Side-chain edits in a nanobody against an SRPBCC family protein

Target, an SRPBCC family protein from Chloroflexota: MATLSGTTLINKPVDMVFSFITNAENHKAWQPMLKEAKVTPPGPIGVGSTYIYTTEVMGRRIETKMQVSRFEQNCLWAFKTIGVPQPVETVYAFQPEANATRLTITMEVPAGAYPAAAEAMIKQQMQKSLEDQGKQLKSILEK

Starting nanobody (VHH): DVQLVESGGGLVQPGGSLRLSCAASESIASIFVMAWYRQGPGEQRELVAVILNNGGAAYADSVKGRFTISRDNAKNMVYLLMSNLRPEDTAVYYCNRNDNDPWGQGTQVTVSS

Predicted structure:
Amino acid sequence: MATLSGTTLINKPVDMVFSFITNAENHKAWQPMLKEAKVTPPGPIGVGSTYIYTTEVMGRRIETKMQVSRFEQNCLWAFKTIGVPQPVETVYAFQPEANATRLTITMEVPAGAYPAAAEAMIKQQMQKSLEDQGKQLKSILEK
Amino acid sequence: DVQLVESGGGLVQPGGSLRLSCAASESIASIFVMAWYRQGPGEQRELVAVILNNGGAAYADSVKGRFTISRDNAKNMVYLLMSNLRPEDTAVYYCNRNDNDPWGQGTQVTVSS
């Protein structure tokens, strides 16, 4: 099991940060290699809403489905991969701090999705990815 | 299950370079991690490098700065570029994606003057 988290302070109000991050239309702006994102069913995001991501990784198109597992307006947005034997869960937690938002992104990768001997290297790489995503979100939202 | 076949090994002098290849029978684009291992004479198999599906890579300390792992999704290939080879890099090299897959036959790398 590999569990990693990264925290970023974004100098924007929590409702602005939350609405930007949970809107599938915006996901291409900060998620690497993402070409298309759709949500089904149409309408407000809630538990059970499904994101359908199309990514291009090294010249190949891949479709991934993630389902919202937890949702608390302006506080928490979590989702997990579906249709795979080893689901990966990602949790976005939003804490208001005056006129800013402390964003914590946590990823949990179950055992069996990677070689056990590689756990330390995977944690290092995932930590870098979470930090990079946080910096990208801060840059976009503070413009 | 994905079948993985290693190739590209050989005899090389110290300081030389080799590129190992790992050919997959199916698409590797959805595989979260691909890894290279090696097993020297009388030694346990050790992890050498990993590459994640987002392209991020990490290395064992013994090979950092000398080895580069990469992947080519169009060809379903994973590579290990080995530079500045040393006699202690002599081993059979294997690729794998998780603990549940059987090990292939590997590819022998011998570094000797």
């Amino acid at each position: 099991m590999a569990t990693l988290s990264g925290t970023t302070l974004i100098n924007k109000p929590v409702d602005m940060v939350f609405s930007f991050i949970t809107n599938a239309e915006n996901h291409k702006a900060w998620q690497p290699m993402l070409k298309e994102a759709k949500v089904t069913p149409p309408g407000p995001i809630g538990v059970g809403s499904t994101y359908i991501y199309t990514t291009e990784v090294m010249g190949r198109r891949i479709e991934t489905k993630m389902q919202v597992s937890r949702f608390e307006q302006n506080c928490l947005w979590a989702f997990k991969t579906i249709g795979v034997p080893q689901p990966v869960e990602t949790v976005y937690a939003f804490q208001p701090e005056a006129n800013a938002t402390r964003l914590t992104i946590t990823m949990e990768v179950p055992a069996g999705a990677y070689p056990a001997a590689a756990e330390a290297m995977i944690k290092q790489q995932m930590q870098k990815s979470l930090e990079d995503q946080g910096k990208q979100l801060k840059s976009i939202l503070e413009k | 299950d994905v079948q993985l076949v290693e190739s590209g090994g050989g005899l090389v002098q110290p300081g030389g370079s080799l590129r190992l290849s790992c050919a997959a029978s199916e698409s590797i684009a959805s595989i979260f991690v691909m890894a290279w291992y090696r097993q020297g004479p009388g030694e346990q198999r050790e992890l050498v490098a990993v590459i994640l599906n987002n392209g991020g890579a990490a290395y064992a300390d013994s090979v950092k700065g000398r080895f580069t792992i990469s992947r080519d999704n169009a060809k379903n290939m994973v590579y290990l570029l080995m530079s500045n080879l040393r006699p202690e890099d002599t081993a059979v090299y294997y690729c794998n994606r998780n603990d549940n897959d059987p090990w292939g036959q590997g590819t022998q790398v011998t570094v000797s003057s």

The site centred on the target's helix around A116–Q125, with neighbouring loops and strands. At the start, binder F32 (CDR1) touched target V109 and I122, while binder L47, V50 and A58 gathered around target M121. Numbering is sequential along each chain and follows no antibody scheme. All structures and effects reported here came from computational prediction, not measurement. Each step edited the parent sequence, meaning the best design up to that point.

Step 1. S30→G (CDR1) was combined with A58→R (CDR2). S30 had no steady contact, and A58 rested against target M121. Predicted engagement of the target intensified, and the variant became the parent sequence. G30 only grazed target V84. R58 kept M121 and extended along the helix, contacting and hydrogen bonding to Q125 and the backbone of Q124. Binder V33 lost target P115. Arginine's reach and polar tip plausibly helped, although neither edit was tested alone.

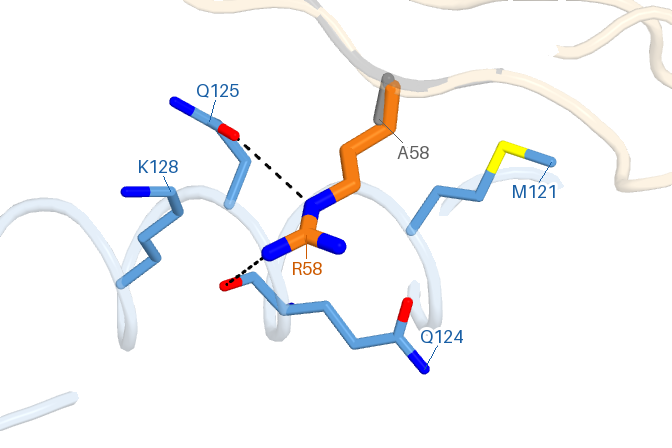
A58→R beside target M121, Q124, Q125 and K128, with the old binder laid onto the new pose, the old side chain gray, the new one orange and target residues blue. Dashes in these pictures mark polar contacts in a single prediction; the text goes by what most predictions agree on, which may be fewer bonds.

Step 2. N54→Y replaced a CDR2 residue that only brushed target P32, M33, T55, V57 and S129. The modelled interface bound better, and the edit was carried forward. Y54 lay against P32 and M33 and hydrogen bonded to Q125, while its backbone bonded to T55. The larger side chain probably filled space that asparagine had left open.

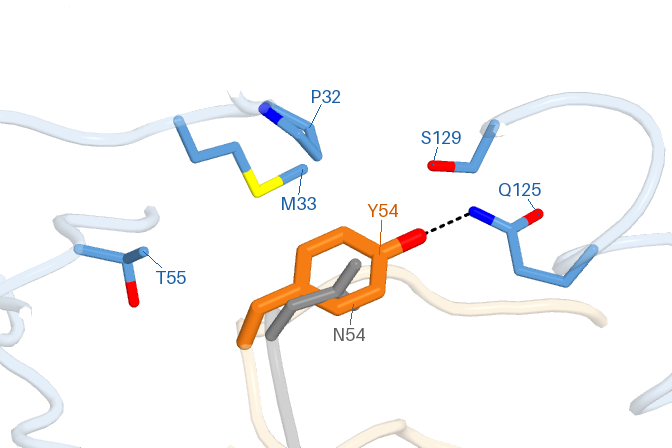
N54→Y with target P32, M33, T55, Q125 and S129.

Step 3. Y54→T and R58→H altered the residues that contacted target P32, M33, T55 and Q125, and the M121–Q125 stretch, respectively. In predicted binding, the pair was a large step backward and was discarded. T54 merely skimmed target M33 and V57, without the earlier hydrogen bonds. H58 retained M121 and the Q125 bond but missed Q124, and binder L47 moved off target M121. Both replacements probably had too little reach, though their effects could not be separated.

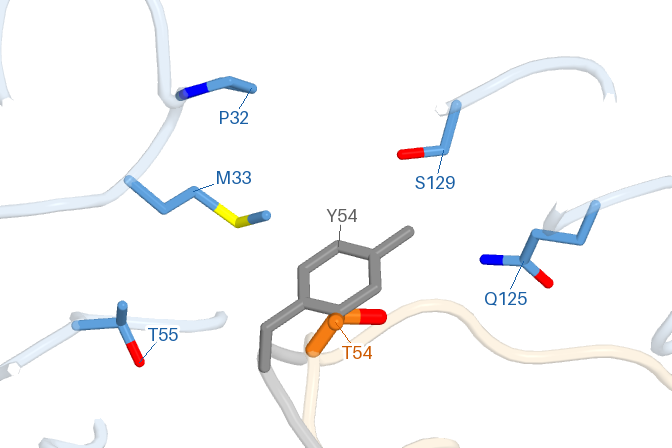
Y54→T with target P32, M33, T55, Q125 and S129.

Step 4. F32→Y added a hydroxyl to the CDR1 ring that sat among target V88, V109, I122 and M126. Binding was expected to be much weaker than that of the parent sequence, which was retained. Y32 kept V88 and V109 but lost I122 and M126, and binder Y54 lost target P32. With the surrounding binder residues unchanged, the hydroxyl may have fitted poorly in this nonpolar patch.

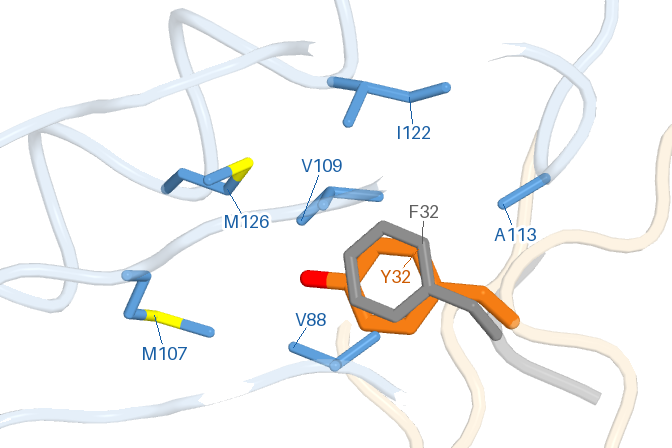
F32→Y with target V88, M107, V109, A113, I122 and M126.

Step 5. G30→L was paired with R58→M. G30 lightly touched target E63 and V84, while R58 spanned M121, Q124 and Q125. The variant showed greatly reduced predicted binding and was dropped. L30 met V84, and M58 contacted M121, I122 and Q125 without a hydrogen bond. Binder F32, V50 and L52 lost target I122, M121 and Q125, respectively. Either the added bulk or the missing polar tip could have loosened the hold on the helix.

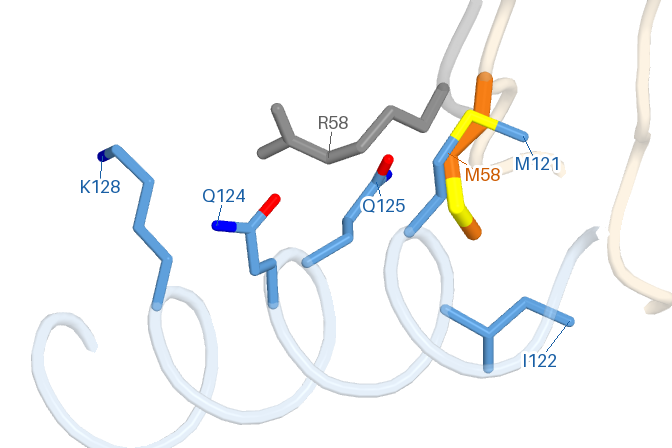
R58→M with target M121, I122, Q124, Q125 and K128.

Step 6. G30→V alone placed a branched side chain where glycine had grazed target E63 and V84. Predicted engagement waned sharply, leaving the parent sequence in place. V30 gained contact with V84 and P85, but binder F32 lost target V88 and I122. Because F32 had also lost I122 in the L30 variant, bulk at position 30 probably displaced CDR1 from its seat.

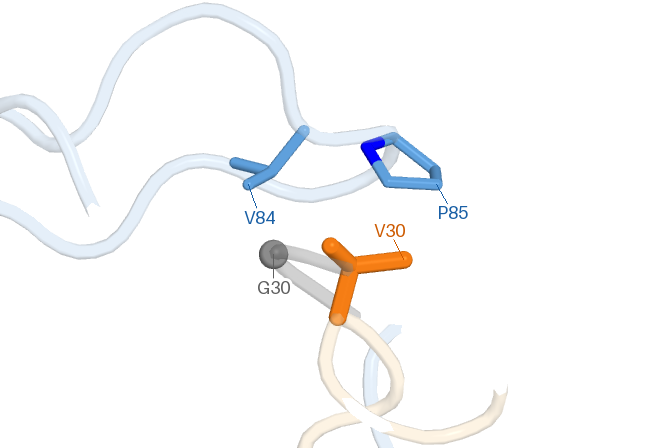
G30→V with target V84 and P85.

Step 7. N98→L changed a CDR3 residue at the fringe of target G112, Y114 and P115. The interface was computed to bind far worse, and the edit was rejected. The variant could not be placed reliably on the target. The slight original contacts did not explain the loss, although asparagine may have supported the shape of its loop.

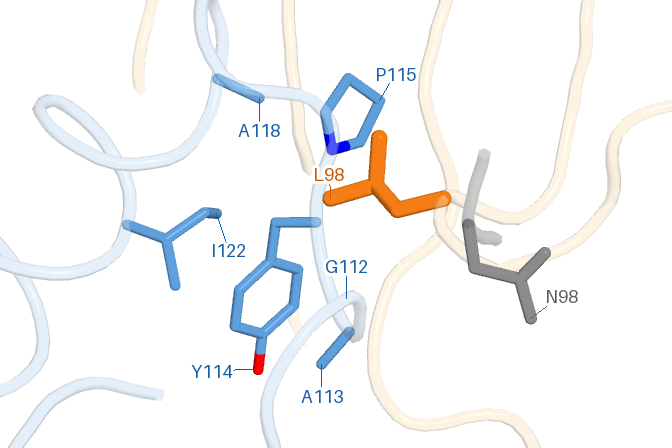
N98→L with target G112, A113, Y114, P115, A118 and I122.

Step 8. F32→I was combined with D99→E (CDR3). F32 occupied the target's V88, V109, I122 and M126 patch, and D99 touched P115 and hydrogen bonded to the backbone of A116. In predicted binding, this was a major setback, and neither edit was kept. No dependable arrangement of the complex emerged. Removing the ring or lengthening the acidic side chain might each have disturbed a close fit.

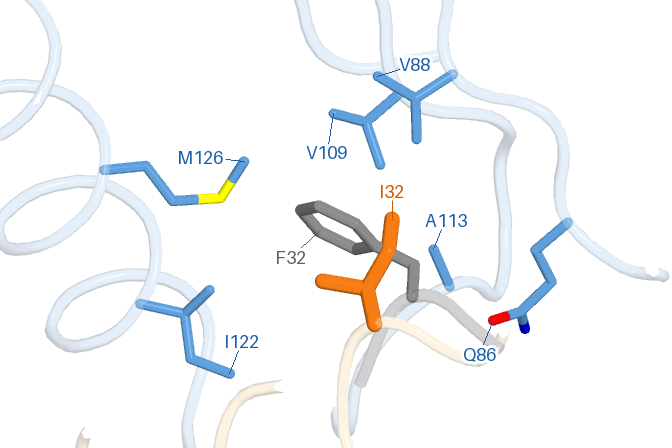
F32→I with target Q86, V88, V109, A113, I122 and M126.

Step 9. D99→T, on its own, replaced the residue that met target P115 and the A116 backbone. Expected binding was far weaker than for the parent sequence, which stood. The binding geometry became uncertain. A116 lies at the start of a helix, where exposed backbone NH groups often favor a carboxylate, and threonine probably could not fill that role.

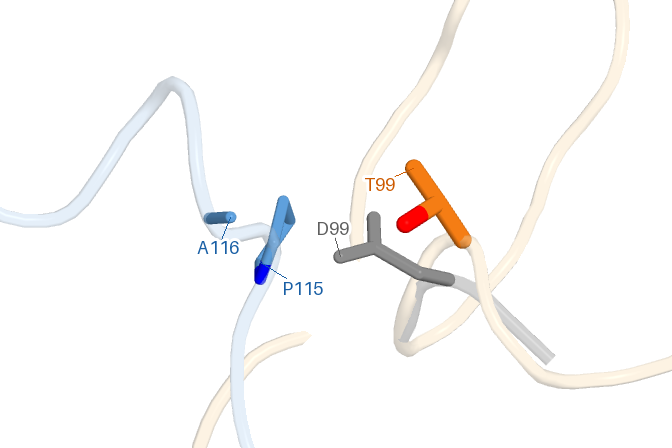
D99→T with target P115 and A116.

Step 10. L52→I (CDR2) accompanied R97→S (CDR3). L52 lay against target I122 and Q125, while R97 skirted P85 and A113–P115. The variant showed much poorer predicted binding and was set aside. I52 kept both partners and added M126, and S97 remained peripheral. However, binder F32 lost target I122, and binder Y54 traded target P32 for T64. Isoleucine's branch near the backbone may have shifted its neighbours, but R97→S could also have been responsible.

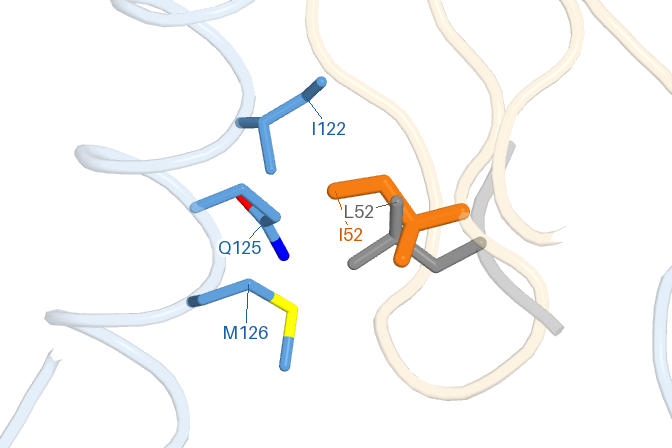
L52→I with target I122, Q125 and M126.

Step 11. G30→R, L52→I, G55→D and D99→Y were made together. G30 had bordered target E63 and V84, and G55 (CDR2) had bordered M33, V57 and I62. L52 had contacted I122 and Q125, and D99 had held P115 and A116. Predicted engagement fell steeply, and the edits were abandoned. The model found no convincing placement. Bulk at position 30 and loss of the aspartate at 99 echoed earlier losses, but no single cause was isolated.

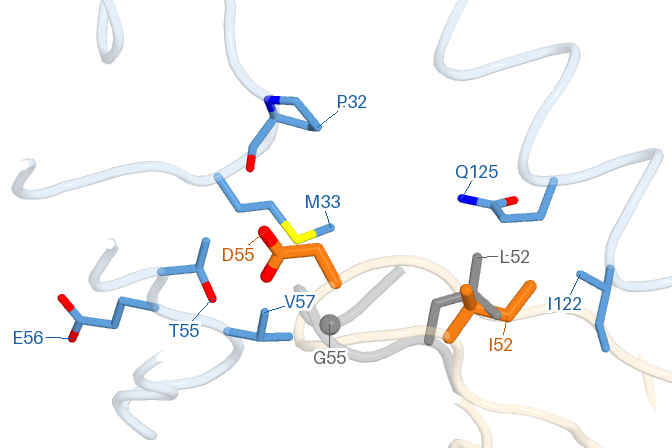
L52→I and G55→D near target P32, M33, T55, V57, I122 and Q125, with the variant laid onto the earlier design's pose.

Step 12. L52→S put a small polar residue where leucine had met target I122 and Q125. The modelled interface bound much worse, so leucine stayed. The complex had no well-defined pose. Serine probably left a gap against the helix that a larger nonpolar side chain could fill.

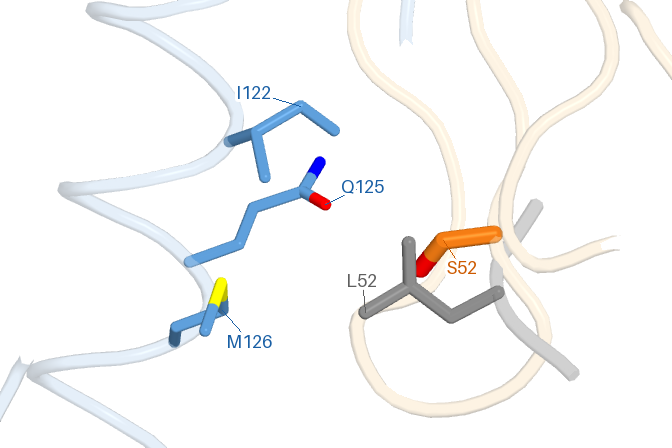
L52→S with target I122, Q125 and M126.

Step 13. N53→Q (CDR2) was paired with D99→N. N53 was in marginal contact with target I62, T64 and T81, while D99 engaged P115 and the A116 backbone. In predicted binding, the variant fell far behind the parent sequence and was not kept. Its position on the target was unresolved. Asparagine preserved aspartate's shape without its charge, so the result fitted a need for the carboxylate, although N53→Q may have contributed.

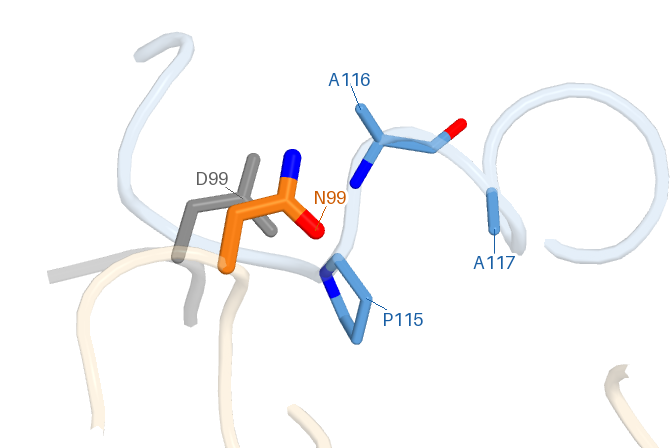
D99→N with target P115, A116 and A117.

Step 14. F32→Y, L52→M, Y54→L and G56→A were combined. F32 had touched target V88, V109, I122 and M126, and L52 had touched I122 and Q125. Y54 had engaged P32, M33, T55 and Q125, while G56 (CDR2) had brushed M33 and Q125. Binding was expected to be stronger, and this variant became the parent sequence. L54 kept the backbone bond to target T55 and settled against strand residues T55, T64 and M66. M52 and A56 both contacted Q125, and binder V33 regained target P115. Y32 touched V88 and V109, just as in step 4, so the remodelled CDR2 may have accommodated or outweighed it. No individual edit could be credited.

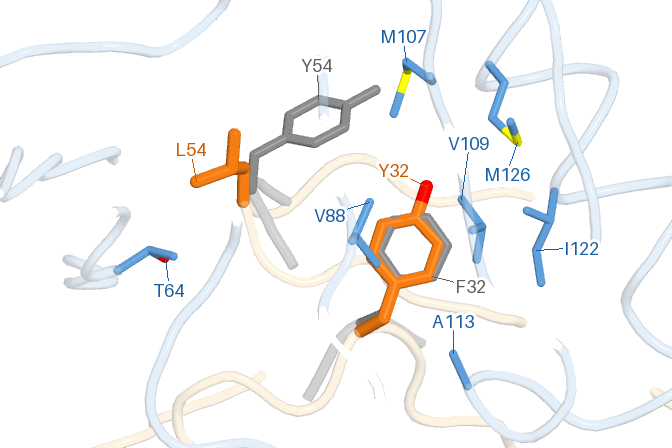
Y54→L and F32→Y with target T64, V88, M107, V109, A113, I122 and M126.

Step 15. G55→E was paired with R58→Y. G55 lay loosely beside target M33, V57 and I62, and R58 contacted M121 and hydrogen bonded to Q124 and Q125. The variant showed sharply reduced predicted binding and was discarded. E55 formed a salt bridge with target R60 and touched I62, while Y58 met I122, Q125 and M126 without arginine's hydrogen bonds. The pose shifted, pulling binder Y32 from target V88 and V109, and binder V33 from target I122. The new contacts apparently did not compensate.

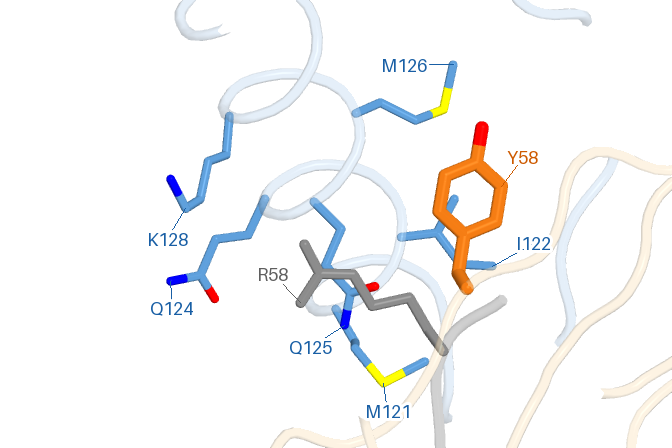
R58→Y with target M121, I122, Q124, Q125, M126 and K128.

The best design overall came from step 14 and carried S30→G, F32→Y, L52→M, N54→L, G56→A and A58→R. It was predicted to bind far better than the start, with moderate confidence in the interface.

Final nanobody: DVQLVESGGGLVQPGGSLRLSCAASESIAGIYVMAWYRQGPGEQRELVAVIMNLGAARYADSVKGRFTISRDNAKNMVYLLMSNLRPEDTAVYYCNRNDNDPWGQGTQVTVSS

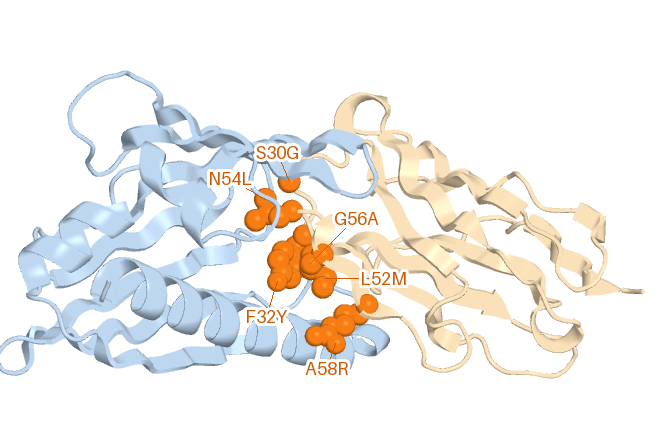
The final complex, with the target pale blue, the binder pale orange and side chains that differ from the start as orange spheres.

Against this target, the predictions favored a binder that held the A116–Q125 helix at several points. Aspartate at binder position 99 met the helix start, and arginine at 58 reached target Q124 and Q125. Every variant replacing either fared far worse, though only D99→T was tested alone. Nonpolar binder residues V33, L47 and V50 covered target Y114, P115, A118, M121 and I122, with leucine or methionine at 52 and, in the final design, alanine at 56 beside target Q125. Position 54 favored a sizeable hydrophobic side chain, tyrosine or leucine, with a backbone bond to target T55. Position 32 favored an aromatic ring against target V88 and V109, with tyrosine acceptable only alongside the CDR2 edits. The binder's framework added a salt bridge from D72 to target R60.

The predictions argued against bulk at binder position 30, serine at 52 and leucine at 98, and gave no support to acidic residues at 55. They also disfavored new local contacts that came at the cost of the established hold on the helix and the target's V88/V109 patch.